# Substitutions in a helical minibinder against TsaE

Target, the tRNA threonylcarbamoyladenosine biosynthesis protein TsaE from Cytophagales: MVNSRNPVLTIDDVGLKDLEKAASKMLKAAGNQRVWLFLGDMGAGKTTFIKSMAAVLGIKDTVASPTYGIVNEYVDGDGESYYHFDFYRINDESEAEDIGAVEYFDSGKYCFIEWPQKVERLLPGQYVTVNIQAASPTTRRLEMRMYE

Starting binder, 94 residues: MSERERRRRELEELLRFVSGIAFFIVKLILYYGPKGLRERGGSTFEEYLRYYRAIKRGEADPSEINRIIAELIRLLFIARRIKREIRRELRELS

Folding the sequences together gives this model.
């Protein structure tokens, strides 16, 4: 899954107050890409960064998840849907396929995916990766790569 | 535009169309199907997965499965097969 190619964007020394600015830069750089993979250890801040991206996108509400939190749906002010996936707890790629993950990935909607390693064979051919690495207890280094 | 480029564009358009259908089917099943399963005394998502897997294995008992949900699941499998075939043809053109 991880490609050794150079990142298209690197942001150093990212603290909590910097997250929305970093998210805005990444969203602009990604253009029309919709499938985003978030890489990093437990506690690196993947979910927190995704929430910052949601804020930049203007997300207003959440929709109740029928999947016990594996797929979460968010809606912006125009009624557009965004999807957040957390595959940490799945044991087999077939579990993700059974809930329609491939259909979400193919939908043209934003998909923010945590623990994409659990579903490598289900991923589409085009996606963005964001690698989040702790630089200190309060700061992160973010690296964005685009795959086509 | 070459014949190969025209065929590739036609397949890409067809793939987007079938992908949209498959996605609508998933949304119908996940968000509206549990309501029907609840009326039959089942819990929501877990009961959907039980039915989905029974159909996938060819072990579905019609008396235990909401008929409409079962047909939507079968349609989803058909759409997935069509997408795989389109993608195979696209690879042959590249």
């Amino acid at each position: 899954m991880v490609n050794s190619r150079n990142p298209v964007l690197t942001i150093d020394d990212v603290g909590l107050k910097d997250l929305e600015k970093a998210a805005s830069k990444m969203l602009k750089a990604a253009g029309n890409q919709r499938v985003w993979l978030f890489l990093g250890d437990m506690g690196a801040g993947k979910t927190t960064f995704i929430k910052s991206m949601a804020a930049v996108l203007g997300i207003k509400d959440t929709v109740a998840s029928p999947t016990y939190g594996i797929v979460n749906e968010y809606v912006d002010g125009d009624g557009e849907s965004y999807y957040h996936f957390d595959f940490y707890r799945i044991n087999d790629e077939s579990e993700a396929e059974d809930i329609g993950a491939v259909e979400y990935f193919d939908s043209g909607k934003y998909c923010f995916i945590e623990w994409p390693q659990k579903v490598e064979r289900l991923l589409p051919g085009q996606y963005v990766t964001v690698n989040i690495q702790a630089a200190s207890p309060t700061t992160r280094r973010l690296e964005m790569r685009m795959y086509e | 535009m070459s014949e190969r480029e025209r065929r590739r564009r036609e397949l890409e358009e067809l793939l987007r169309f079938v992908s949209g259908i498959a996605f609508f089917i998933v949304k119908l099943i996940l968000y509206y199907g549990p309501k029907g399963l609840r009326e039959r005394g089942g819990s929501t998502f877990e009961e959907y997965l039980r039915y989905y897997r029974a159909i996938k294995r060819g072990e579905a008992d019609p008396s235990e499965i909401n008929r409409i949900i079962a047909e939507l699941i079968r349609l989803l499998f058909i759409a997935r097969r069509i997408k795989r075939e389109i993608r195979r043809e696209l690879r042959e053109l590249s």

The site on the target combines a loop carrying P66, T67 and Y68, strand residues E73 and Y83, and an acidic, largely helical stretch from E97 to S107 that also holds I99 and Y104. The binder meets it with three helices. Helix 1 lies against Y83 and Y104, helix 2 spans from Y68 to D98, and helix 3 offers basic side chains to E103 and D106.

All structures and binding effects described here are computed, and none has been measured. Each step is compared with the baseline, the best design up to that point.

## Step 1: F23→W + R87→Y

This pair is predicted to be very harmful. In helix 1, W23 touches the same target residues as the phenylalanine: Y83, E103, Y104 and S107. In helix 3, Y87 gives up arginine's salt bridge and only grazes the target's D106. Binder K27 and Y31 also lose hydrogen bonds. The lost charge pair and the bulkier ring could each be responsible, and neither substitution is kept.

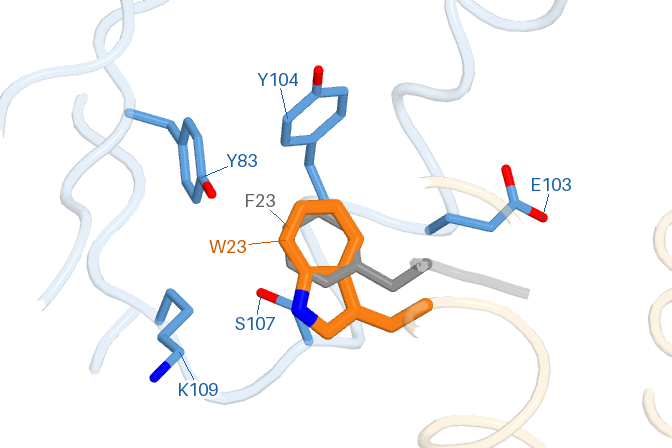
F23→W beside target Y83, E103, Y104 and S107, with the old side chain gray, the new one orange and target residues blue. The close-ups each come from a single predicted structure, whose polar contacts are dashed; the text follows the consensus of the predictions, so the two can differ.

## Step 2: L30→H + E46→R

The design is predicted to bind much more weakly. Leucine 30 in helix 1 rests on the target's Y104; histidine keeps that contact, adds T67 and hydrogen-bonds to the I99 backbone. In helix 2, R46 loses the glutamate's contact with target Y68. The binder shifts, and its Y31 leaves target P66 and E73. The new hydrogen bond may not repay placing a polar ring among greasy neighbours. The baseline stays.

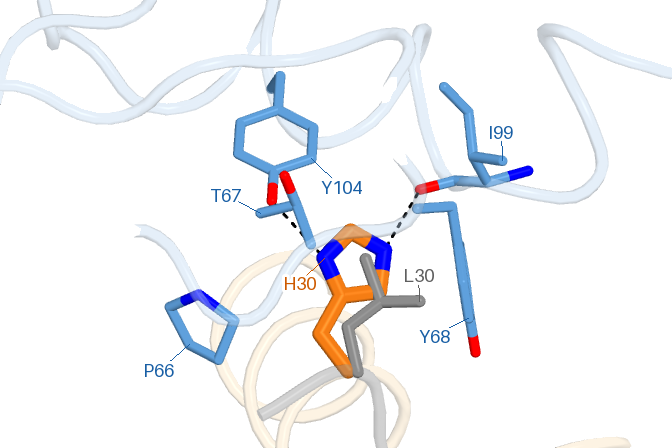
L30→H among target P66, T67, Y68, I99 and Y104.

## Step 3: P34→L + I73→Y

Together these are predicted to be very helpful. Neither original side chain holds a steady contact. Now L34 in helix 1 lies against the target's P66 and Y68, while Y73 in helix 3 rests on target D98 and hydrogen-bonds to its backbone.

The binder settles into a new position, with its L30 reaching P66 and I99 and its L37 reaching Y68, though Y31's contacts and the salt bridge from K27 to target E73 are lost. Removing a proline may also regularize helix 1. The gain cannot be divided between the substitutions, and both enter the baseline.

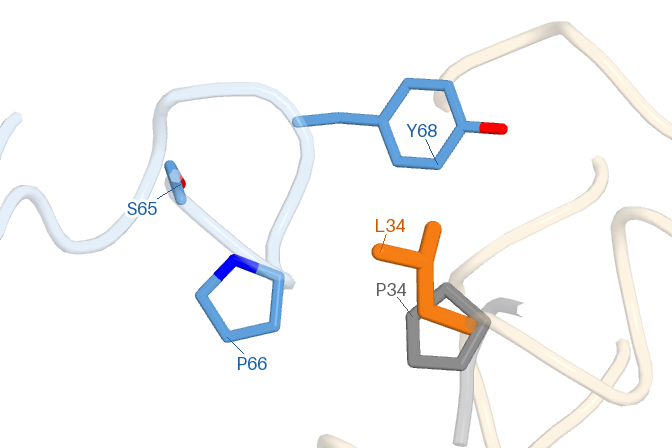
P34→L near target S65, P66 and Y68, with the old binder laid onto the new pose.

## Step 4: L49→Q + R80→Q

Weaker binding is predicted for this pair. Q49 in helix 2 touches the target's E95 as leucine does. In helix 3, R80 pairs with target E103 and hydrogen-bonds to the E97 backbone, whereas Q80 offers only a neutral hydrogen bond and packing at E103. Salt bridges gained by binder K27 and K83 do not make up the difference. Losing arginine's charge and reach is a plausible cause, and the pair is dropped.

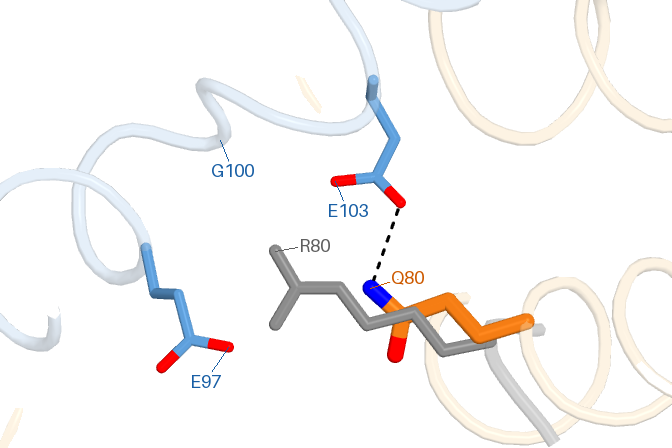
R80→Q with target E97, G100 and E103.

## Step 5: R80→M + R87→M

These substitutions are predicted to be very harmful, and the binder can no longer be placed on the target with confidence. The baseline arginines tie helix 3 to the target's E97, E103 and D106. Methionine is similarly long but uncharged, so the result suggests that this acidic edge needs positive partners, although there are no reliable new contacts to inspect. Both arginines remain.

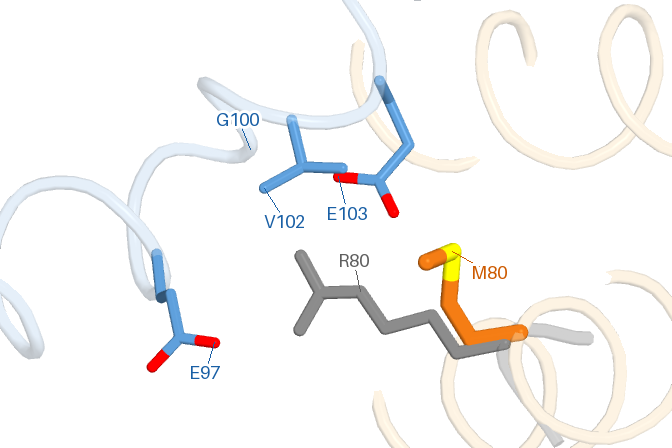
R80→M near target E97, G100, V102 and E103.

## Step 6: F23→L + F45→I

With this pair the design is predicted to bind more tightly. L23 keeps the target's E103 and Y104 but releases Y83 and S107. In helix 2, F45 lies on target I70 and R89, while I45 lies on Y68 and R89. Binder V26 gains Y104, L49 gains I90, and K27 recovers its salt bridge with E73, although L30 and Y48 lose some packing. Smaller aliphatic side chains may let their neighbours seat better. Both are carried into the baseline.

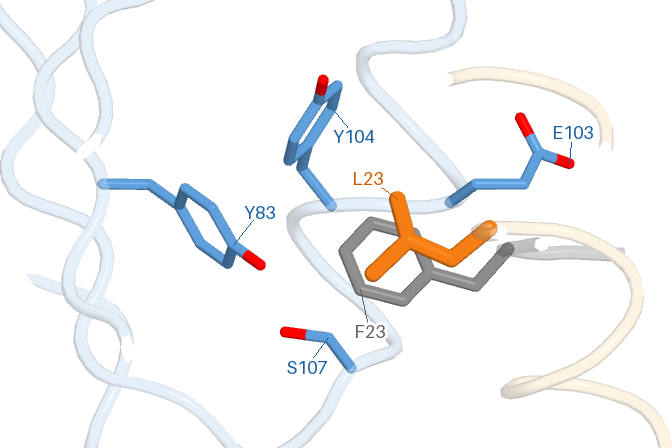
F23→L beside target Y83, E103, Y104 and S107.

## Step 7: L34→Q + Y73→F

The prediction is for much weaker binding. Q34 keeps the target's P66 but loses Y68. F73 still rests on target D98, but without a hydroxyl it cannot bond to the backbone. Binder L49 also loses I90, and R53 loses D92 and S94. Either the missing hydroxyl or a polar amide against the loop could explain the drop. The baseline is retained.

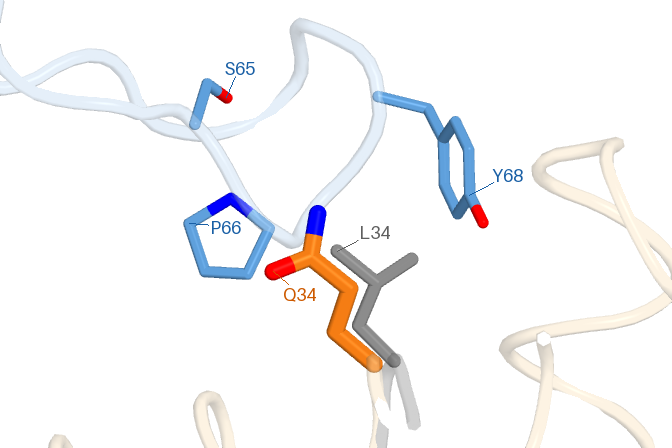
L34→Q next to target S65, P66 and Y68.

## Step 8: L30→D + R80→M

This combination is predicted to be strongly harmful. L30 nestles among the target's T67, I99 and Y104, while aspartate keeps just a hydrogen bond to Y104. M80 loses the E97 bond and E103 salt bridge, and hardly reaches E103. A negative charge in a nonpolar patch and a lost positive charge beside an acidic one are both likely costs. Neither is adopted.

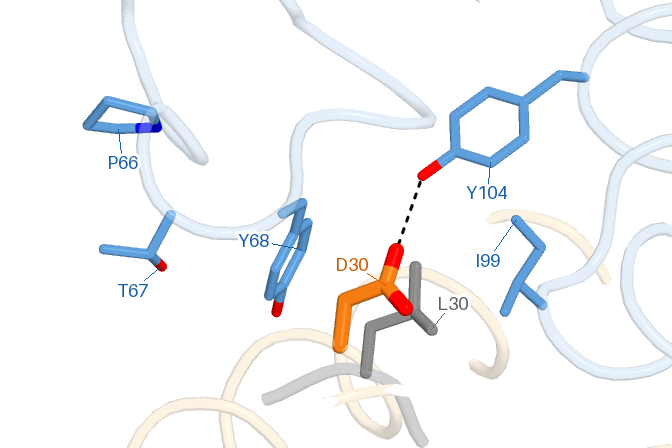
L30→D among target P66, T67, Y68, I99 and Y104.

## Step 9: L34→A + F77→E

The pair is predicted to be harmless, with no clear gain. A34 still touches the target's P66 but falls short of Y68. Position 77 in helix 3 has no lasting target contact as either residue. Leucine's reach to Y68 therefore seems dispensable, which points the loss in step 7 toward glutamine's polarity or the missing Y73 hydroxyl. The baseline is unchanged.

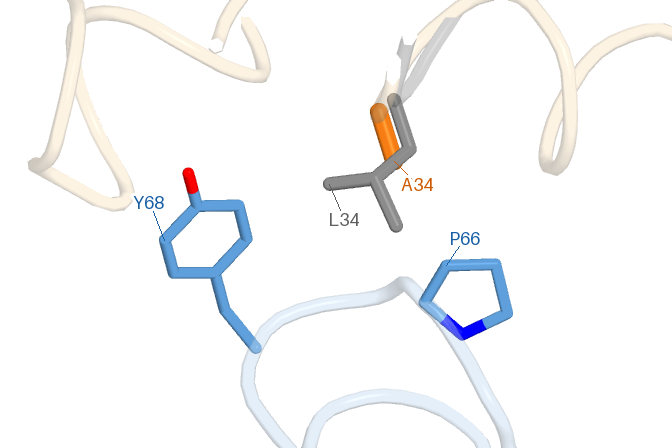
L34→A with target P66 and Y68.

## Step 10: L49→H + R80→Y

Binding is predicted to be far weaker. L49 lies against the target's I70, I90 and E95. Histidine leaves both isoleucines for S94, E95 and D98, hydrogen-bonding to D98. Y80 hydrogen-bonds to target E103 but loses the salt bridge and the E97 backbone bond. New polar contacts apparently do not replace hydrophobic packing and charge pairing, and the variant is set aside.

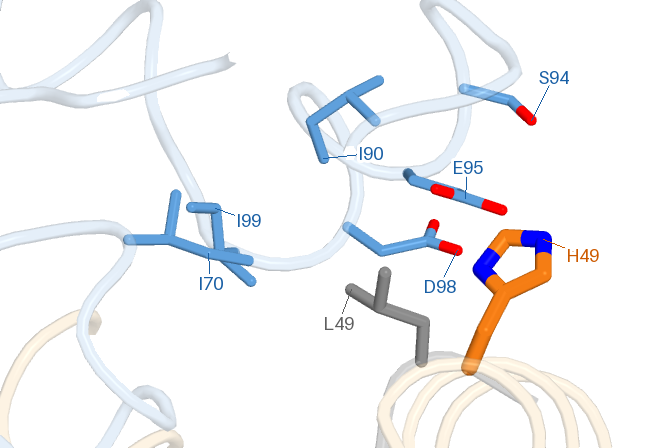
L49→H amid target I70, I90, S94, E95, D98 and I99.

## Step 11: L34→A + S43→R

Predicted binding is about the same. Alanine again holds the target's P66 and gives up Y68. In the binder loop before helix 2, R43 only brushes Y68, as serine does. The binder's G42 backbone gains a hydrogen bond to Y68, while R53 loses its salt bridge to target D92. Position 34 again appears to tolerate a small nonpolar residue, but the baseline stands.

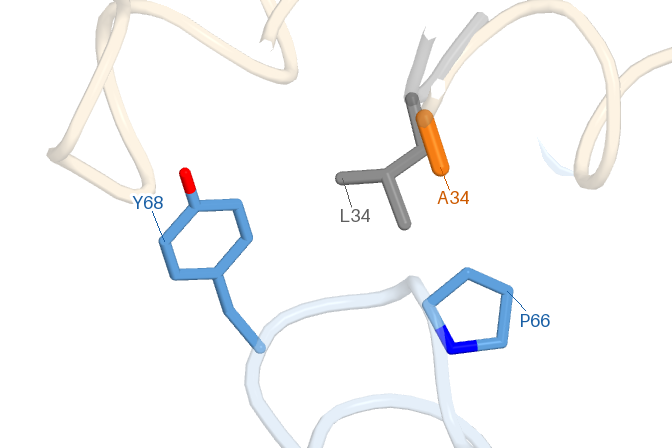
L34→A facing target P66 and Y68.

## Step 12: L23→A + R53→F

A large harmful effect is predicted. A23 still touches the target's E103 and Y104, but binder V26 loses both and K27 loses its hydrogen bond to Y83. In helix 2, R53 forms salt bridges with target D92 and E95 and a hydrogen bond with S94; phenylalanine merely rests on E95 and D98. A ring probably suits this acidic cluster poorly, and alanine may be too small to seat helix 1. Neither is kept.

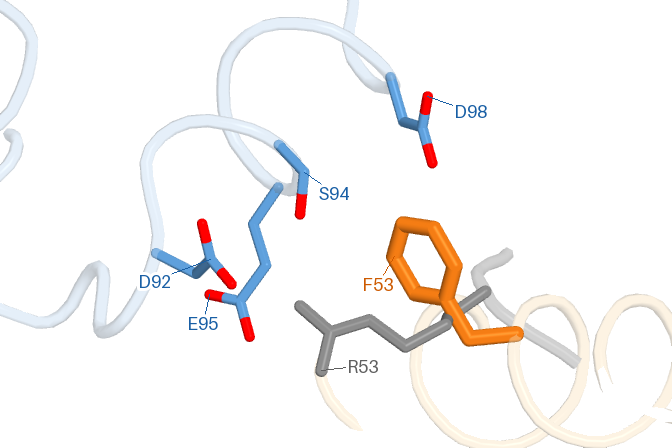
R53→F near target D92, S94, E95 and D98.

## Step 13: R53→N + R80→Y

This variant is predicted to bind much more weakly. N53 loses the target's D92, S94 and E95 and scarcely meets D98, while Y80 loses E97 and only skims E103. Binder L49 and Y73 lose packing too. Both replacements can form hydrogen bonds, so polarity alone seems insufficient without arginine's charge and reach. The baseline holds.

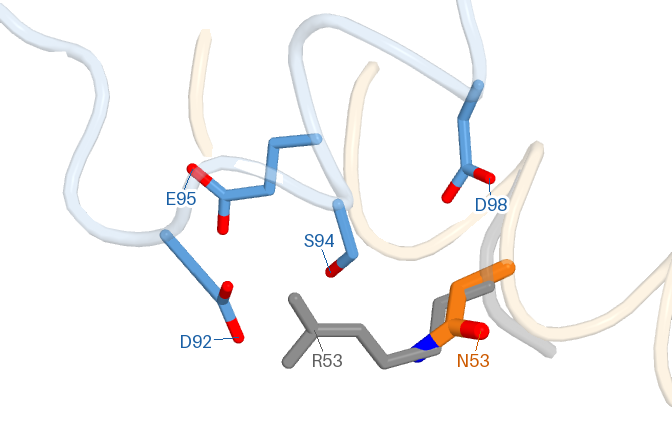
R53→N beside target D92, S94, E95 and D98.

## Step 14: L30→F + L76→F

The two phenylalanines are predicted to be very harmful. F30 keeps the target's T67 and I99 but exchanges Y104 for P66. F76 in helix 3 touches target E103, as leucine does. Nearby, binder L34 loses P66 and Y68, and V26 loses E103. The added bulk may prop helix 1 away from the surface, and both leucines stay.

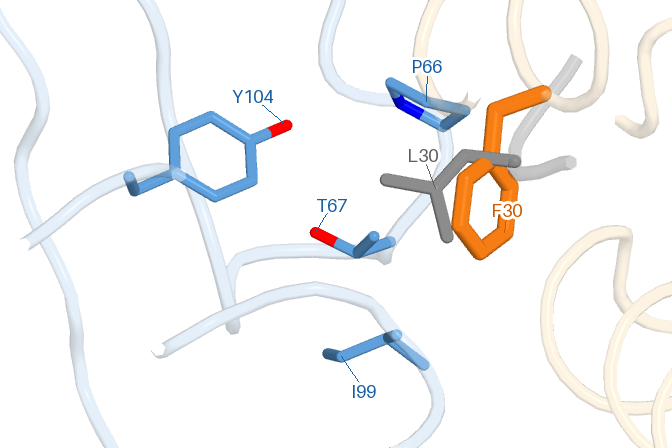
L30→F among target P66, T67, I99 and Y104.

## Step 15: K27→M + S43→P

Here the design is predicted to bind far more weakly. K27 in helix 1 forms a salt bridge with the target's E73 and a hydrogen bond with Y83. Methionine makes neither and only lightly touches Y83 and Y104. P43 gains packing on target Y68, but binder L37 loses it. The missing amino group is a likely cost, though proline may also distort the loop. The pair is discarded.

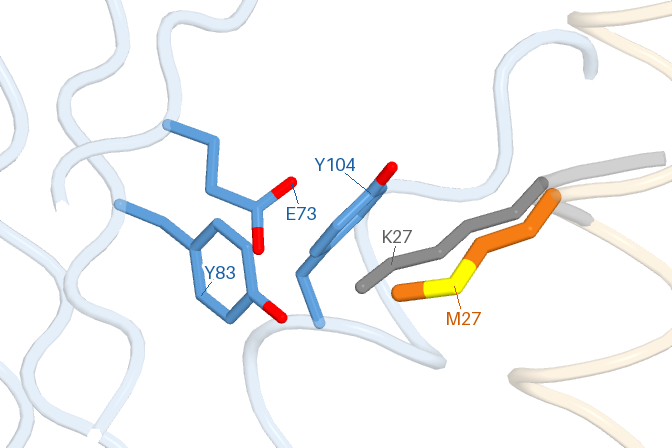
K27→M with target E73, Y83 and Y104.

## Step 16: Y48→L + K56→N

These helix 2 substitutions are predicted to be harmless, leaving binding roughly level. L48 keeps the target's T67 and Y68 but loses tyrosine's hydrogen bond to the P66 backbone. N56 replaces a salt bridge to target D98 with a hydrogen bond. Binder R53 picks up a salt bridge to D98, which may compensate. The baseline is not replaced.

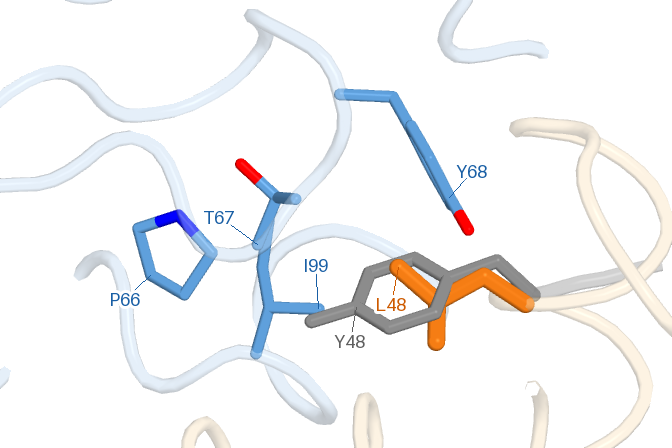
Y48→L against target P66, T67, Y68 and I99.

## The resulting design: F23→L + P34→L + F45→I + I73→Y

The best design is the baseline from step 6. It is predicted to bind much more tightly than the start, with a confidently modelled interface.

Final sequence: MSERERRRRELEELLRFVSGIALFIVKLILYYGLKGLRERGGSTIEEYLRYYRAIKRGEADPSEINRIIAELYRLLFIARRIKREIRRELRELS

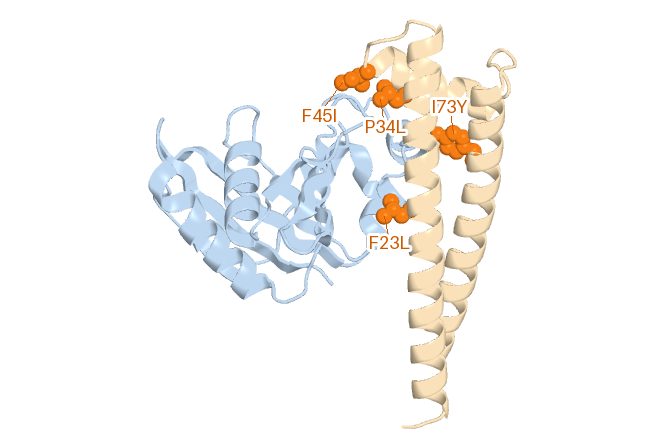
The whole final complex, with the target pale blue, the binder pale orange and side chains that differ from the start as orange spheres.

## What this target wants from a binder

Every substitution was made in a pair, so preferences at single positions are inferences. The predictions favor a centre of medium-sized aliphatic residues: binder L23 and V26 against the target's E103 and Y104, L30 among T67, I99 and Y104, I45 on Y68 and R89, and L49 on I70 and I90. Position 34, by target P66, takes leucine or alanine.

Around that centre, they favor long, positive side chains facing the target's acids: binder K27 for E73, R53 for D92 and E95, R80 for E103 and the E97 backbone, and R87 for D106, with K83 alongside. Tyrosine at binder position 73 supplies a hydrogen bond to the D98 backbone. Binder positions 48, 56 and 77 appear more forgiving, as does 43 toward arginine.

The predictions argue against neutral replacements for K27, R53, R80 or R87, against polar residues at 30, 34 or 49, and against extra aromatic bulk at 23, 30 or 76. Shrinking 23 to alanine is also suspect.